Biochemist: The target is a DUF4426 domain-containing protein from Pseudoalteromonas: MIKILLPLVILSGLAQAKADKPFTIDNTQIYTDTTLFYSDKNIRPQSSDFKVKSAITMSNEDGERAVLLSVENLSSGRRILEPHHLMVTYADGTAKVLTSLPDKLSFKGGEIINVTVNLDSSLYPVISLVTSNNLQ

The starting design is a 65-residue minibinder: DLFLEMLEVFLDMQVAEEEGDLDIDEAEKVVKEFRKIVKEEPTPQHKQILEKVEDFLEEAKKRQQ

Predicted complex (target, then binder):
Amino acid sequence: MIKILLPLVILSGLAQAKADKPFTIDNTQIYTDTTLFYSDKNIRPQSSDFKVKSAITMSNEDGERAVLLSVENLSSGRRILEPHHLMVTYADGTAKVLTSLPDKLSFKGGEIINVTVNLDSSLYPVISLVTSNNLQ
Amino acid sequence: DLFLEMLEVFLDMQVAEEEGDLDIDEAEKVVKEFRKIVKEEPTPQHKQILEKVEDFLEEAKKRQQ
């Protein structure tokens, strides 16, 4: 783990704060098990075998939002993570099922993959990002 | 992007702790590397993630007691 971090530090020296507005952390632990704060309980992520393990939310001064997720495929078979498997909730109580992801994300059975999700600009911070398996 | 790489390491630590697999000695080594990064390049982003990781590790140690 530590050995991998050192080489990546050297390779990533192209970060340019002025090229894009820099992101900062909003929350390092968001509610992945509860979405009780959203107003329309009929909005639901499509049923899947995925579960969000952890999330770090970020924003910049233009109100752009991003979330770094750790996602697990709970099944024993290969699954593809689709946008409609994920639902975001904002601090104003609105919820949206996602409509896009950066790439097709194929997970082997039991695999955990870190996924960066870019979201539209919002006046409100993200308070949860969940799959059907985070909701109870 | 160094900030994103540091975030991924932090996220992995969070998952490891939830799984019961967080090694505190290895986590302390990560914190030391983050401190070195902040000393060499004290951006607001680097300072913020260091603070968050330090807070996380302190709480993780308490949970293991």

How does it sit?

Structural biologist: All the structures and outcomes here are computed predictions, not measurements. Binder helices 1 and 3 meet the target's strands and a neighboring loop. On helix 1, L7, F10 and L11 cover a largely hydrophobic patch around target I56, while V15 and E19 reach target K53. On helix 3, Q48, I49 and K52 gather around target I25, and Q45 and Q48 hydrogen-bond to that loop's backbone.

Biochemist: The first step is F56P in the binder. Should I worry about it?

Structural biologist: Yes, binding is predicted to worsen sharply. Neither residue has a lasting target contact, yet the binder shifts. Proline lacks a backbone amide hydrogen, so it probably distorts helix 3. The starting design remains the baseline.

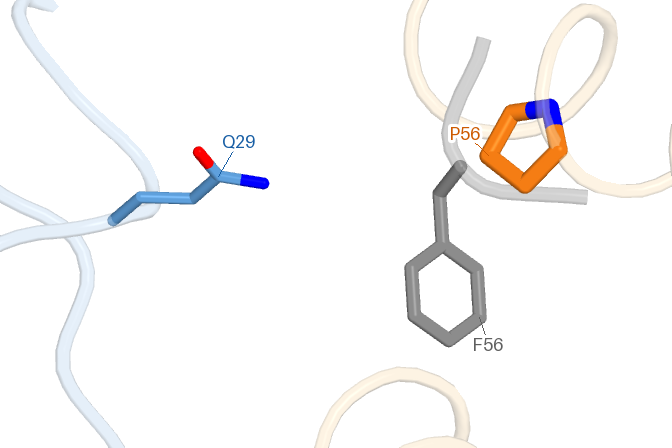
F56P near target Q29, with the old side chain gray, the new one orange and the target blue. These views use one predicted model apiece and draw its polar contacts as dashes; the text counts only contacts that most of the models share.

Biochemist: Would E19Q be a step backward?

Structural biologist: More like standing still, in the prediction. E19 forms a salt bridge with target K53 but lies near the like-charged target E72. Glutamine only grazes target K53 and I112 in a shifted pose. Losing both an attraction and a repulsion may even out.

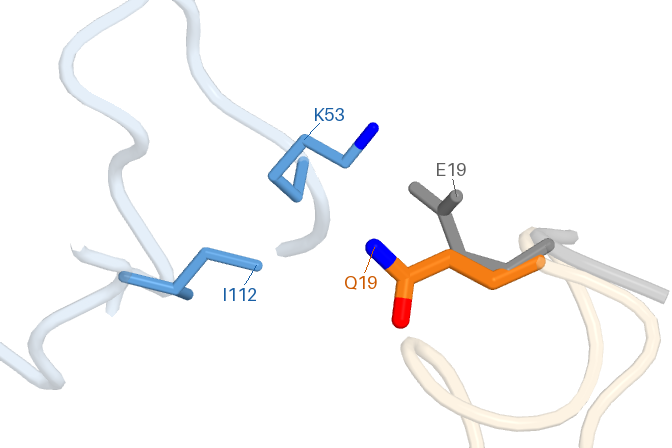
E19Q with target K53 and I112.

Biochemist: Give me a call on E26I: keep, cut or indifferent?

Structural biologist: Indifferent; predicted binding is flat, and ties aren't carried forward. This helix 2 position holds no steady target contact either way. The pose moves and binder K52 gains a hydrogen bond to target N27, without evident benefit.

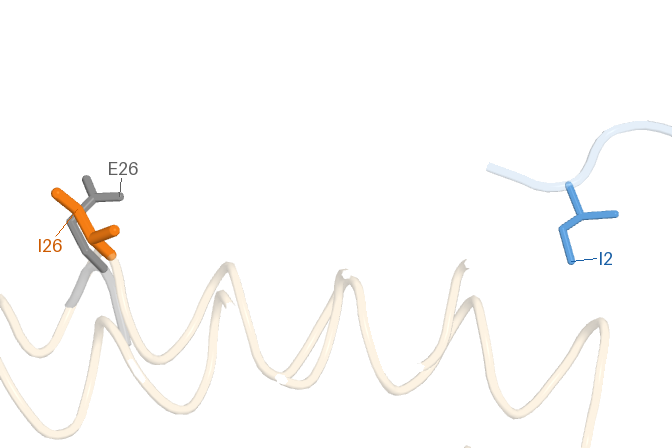
E26I with target I2.

Biochemist: Where does L11F land relative to the baseline?

Structural biologist: Far below it, as modelled. L11 nestles against target S54, A55, I56, L68, L69, S70 and N114. With phenylalanine, the binder can't be placed reliably. I infer that this snug site suits leucine and can't accommodate a rigid ring.

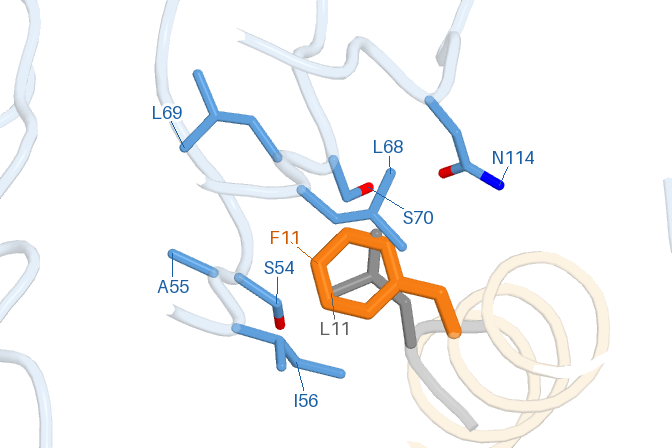
L11F with target S54, A55, I56, L68, L69, S70 and N114.

Biochemist: Predict what L7H does to target engagement.

Structural biologist: Much weaker engagement is expected. L7 rests on target I25, I56 and M58, spanning loop and strand, whereas the histidine variant has no dependable binding arrangement. Burying a polar ring among those hydrophobic side chains is probably costly.

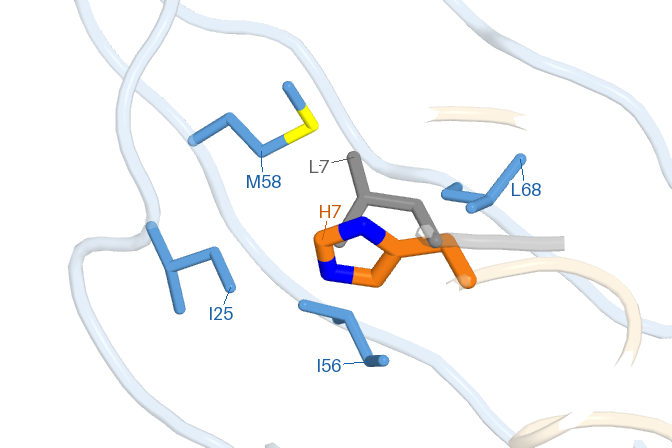
L7H with target I25, I56, M58 and L68.

Biochemist: Should Q14M concern me?

Structural biologist: No, it seems to leave predicted binding alone. On helix 1, Q14 hydrogen-bonds to target S54 and the backbone of target T28. Methionine instead lies against target T28 and I56, so nonpolar contact may compensate for the lost bonds.

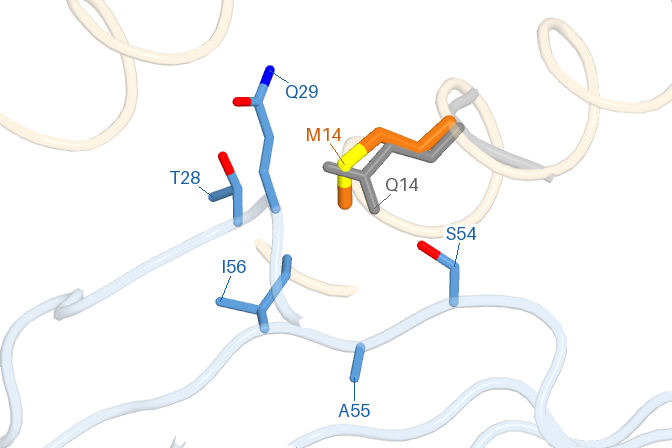
Q14M with target T28, Q29, S54, A55 and I56.

Biochemist: Would F34K set the binder back?

Structural biologist: Yes, modelled binding worsens. Neither side chain engages the target from this spot on helix 2. The binder shifts, its F3, L7 and F10 gaining contacts while L11 loses target L69. Those changes don't clearly explain the decline; perhaps phenylalanine supports the binder's own fold.

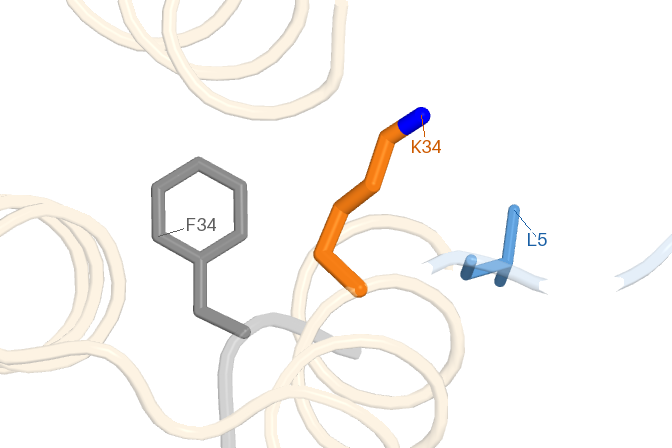
F34K with target L5.

Biochemist: Keep, cut or indifferent on Q14Y?

Structural biologist: Cut; predicted binding is far worse. Tyrosine gives up both glutamine hydrogen bonds and leans on target Q29. The pose changes, with binder F10 leaving target I56 and binder L11 leaving target N114. Since methionine is tolerated without those bonds, the ring's bulk is the likelier problem.

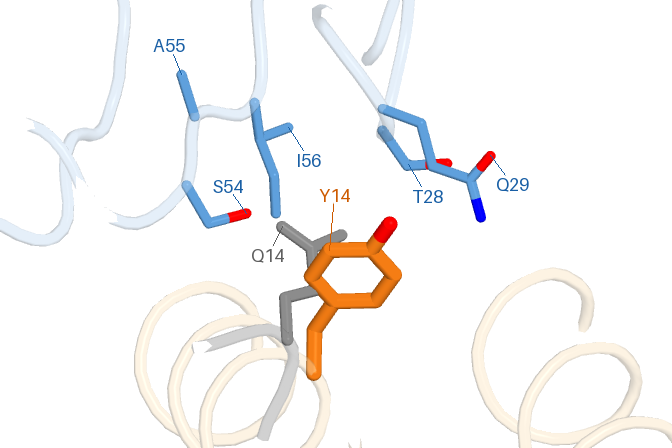
Q14Y with target T28, Q29, S54, A55 and I56.

Biochemist: Where does Q48N fall against the baseline?

Structural biologist: Above it in the prediction, so this becomes the new baseline. The shorter amide on helix 3 still touches target T24 and I25 and hydrogen-bonds to the I25 backbone. Elsewhere, binder F10 gains target I25 and binder K52 bonds to target N27, while binder D12 loses its bond to target N114 and binder E19 parts from target E72. Asparagine may seat the helix better against the loop, but both new contacts also appear in earlier variants that don't improve, so neither explains the gain alone.

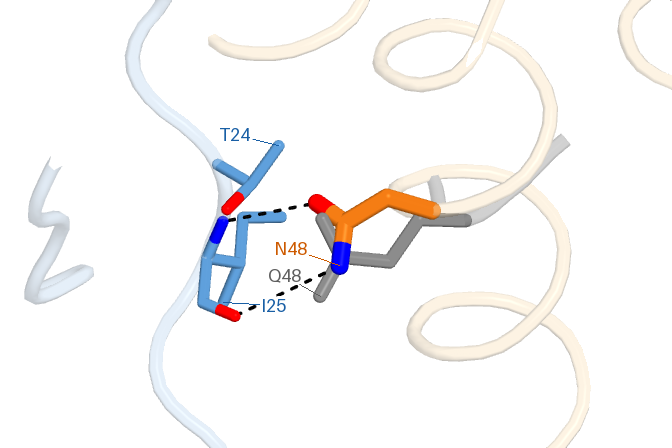
Q48N with target T24 and I25.

Biochemist: What do you predict for engagement with E8I?

Structural biologist: Probably no change. In the new baseline, E8 on helix 1 touches and hydrogen-bonds to target N114. Isoleucine merely brushes target P7, V9, L68 and N114, suggesting that the bond is dispensable.

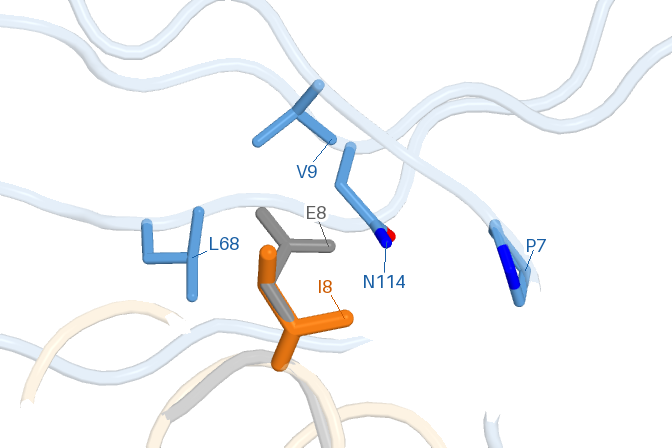
E8I with target P7, V9, L68 and N114, the old binder laid onto the new pose.

Biochemist: Is Q45E anything to worry about?

Structural biologist: Yes, binding is predicted to worsen. Both residues reach target P22 from helix 3, but only glutamine hydrogen-bonds to the backbone of target F23. Binder N48 also loses its packing against target I25. Glutamate lacks the amide's hydrogen-bond donor, which plausibly loosens the hold on the loop.

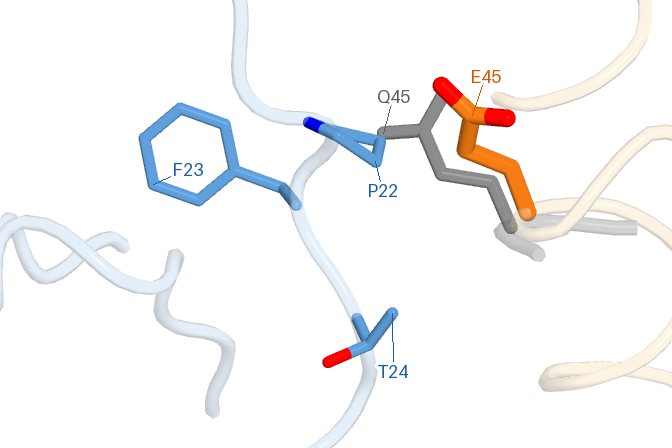
Q45E with target P22, F23 and T24.

Biochemist: Would F10Y be a step backward?

Structural biologist: No, modelled binding stays level. Either ring on helix 1 covers target I25 and I56, so the aromatic surface appears to do the work, with the hydroxyl adding little.

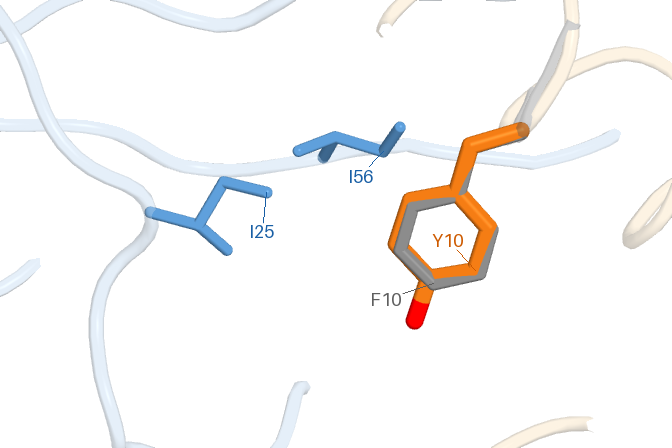
F10Y with target I25 and I56.

Biochemist: What's your call on E19A?

Structural biologist: Indifferent; computed binding is flat. Alanine drops the salt bridge to target K53 and makes no stable contact in its place. Together with E19Q, that suggests this helix 1 charge contributes little overall.

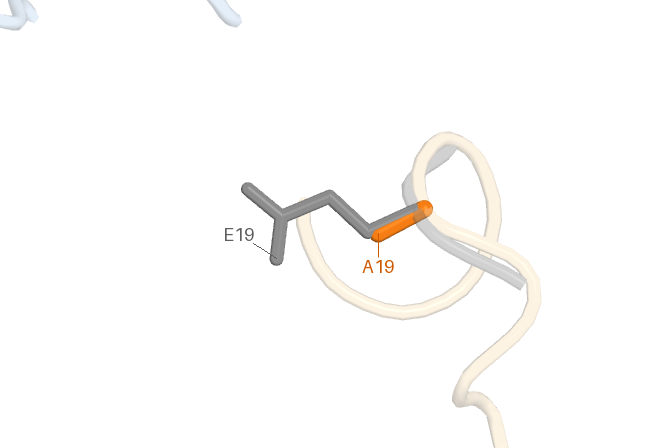
E19A, the old binder laid onto the new pose, with no target residue near enough to draw.

Biochemist: Where does Q14N land?

Structural biologist: Below the baseline, by prediction. Q14 hydrogen-bonds to target S54, which the shorter asparagine scarcely reaches. With methionine tolerated and tyrosine strongly disfavored, this position seems to need length and flexibility more than an amide.

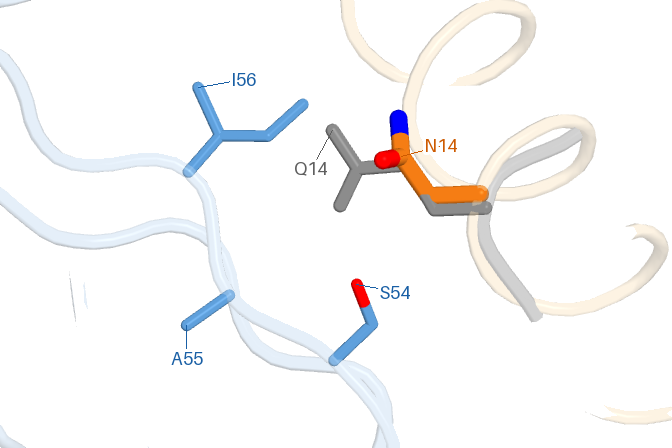
Q14N with target S54, A55 and I56.

Biochemist: Predict the consequence of E18K.

Structural biologist: Stronger engagement is expected, and the substitution joins Q48N in the baseline. E18 on helix 1 has no persistent target contact, whereas lysine hydrogen-bonds to the backbone of target K53. Its long side chain presumably delivers a donor to a carbonyl, which glutamate can't do.

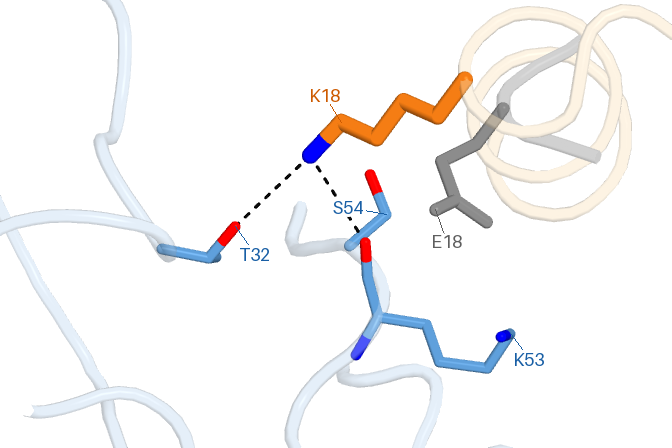
E18K with target T32, K53 and S54.

Biochemist: Should I worry about D1S?

Structural biologist: No, predicted binding is about the same. Neither aspartate nor serine keeps contact with the target from the binder's N-terminal loop, so there is probably little at stake.

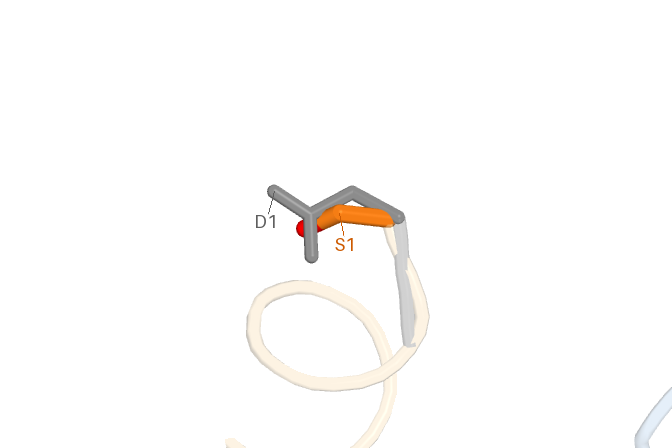
D1S, the old binder laid onto the new pose, with no target residue near enough to draw.

Biochemist: Would I49V lose ground?

Structural biologist: No, it holds level in the prediction. Both side chains meet target I25 from helix 3, so isoleucine's extra carbon appears unnecessary.

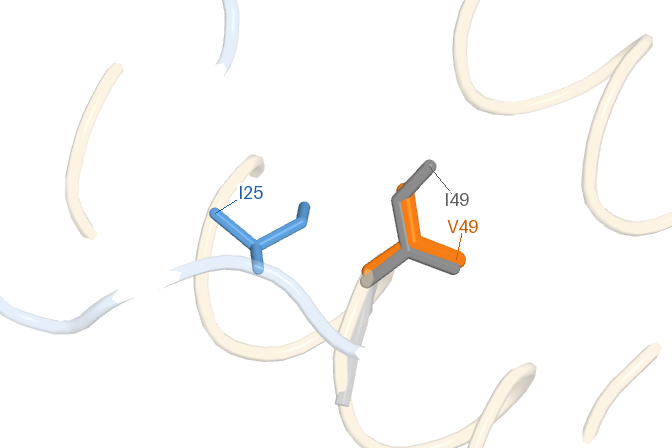
I49V with target I25.

Biochemist: Keep, cut or indifferent on K52H?

Structural biologist: Indifferent; modelled binding is unchanged. Like lysine, histidine at this helix 3 position rests against target I25 and hydrogen-bonds to target N27. A full positive charge seems optional there.

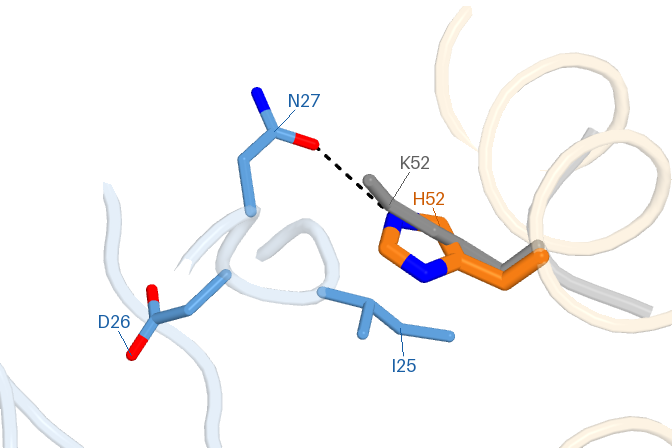
K52H with target I25, D26 and N27.

Biochemist: Which design comes out best overall?

Structural biologist: E18K+Q48N, which is predicted to bind far better than the start and has a confidently modelled interface: DLFLEMLEVFLDMQVAEKEGDLDIDEAEKVVKEFRKIVKEEPTPQHKNILEKVEDFLEEAKKRQQ

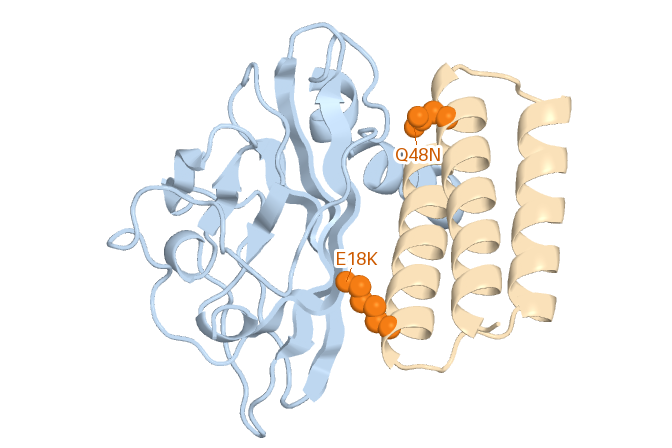
The final complex, with the target pale blue, the binder pale orange and the E18K+Q48N side chains as orange spheres.

Biochemist: So what does this target want from a binder?

Structural biologist: The predictions favor a hydrophobic center on helix 1: leucine at binder position 7 against target I25, I56 and M58, phenylalanine or tyrosine at 10, and leucine at 11 fitted against the strands. Binder position 14 suits a long, flexible side chain such as glutamine or methionine, and 18 suits a lysine that reaches the backbone of target K53.

On helix 3, they favor neutral amides that bond to the target loop's backbone, with glutamine at 45 and asparagine at 48. Isoleucine or valine at 49 and lysine or histidine at 52 complete the cover over target I25. Binder positions 1, 8, 19 and 26 tolerate the substitutions tried.

They argue against histidine at binder position 7, bulky rings at 11 or 14, a shortened side chain at 14 and a carboxylate at 45. They also disfavor proline at 56 and lysine at 34, where the original phenylalanines probably help hold the binding helices in place.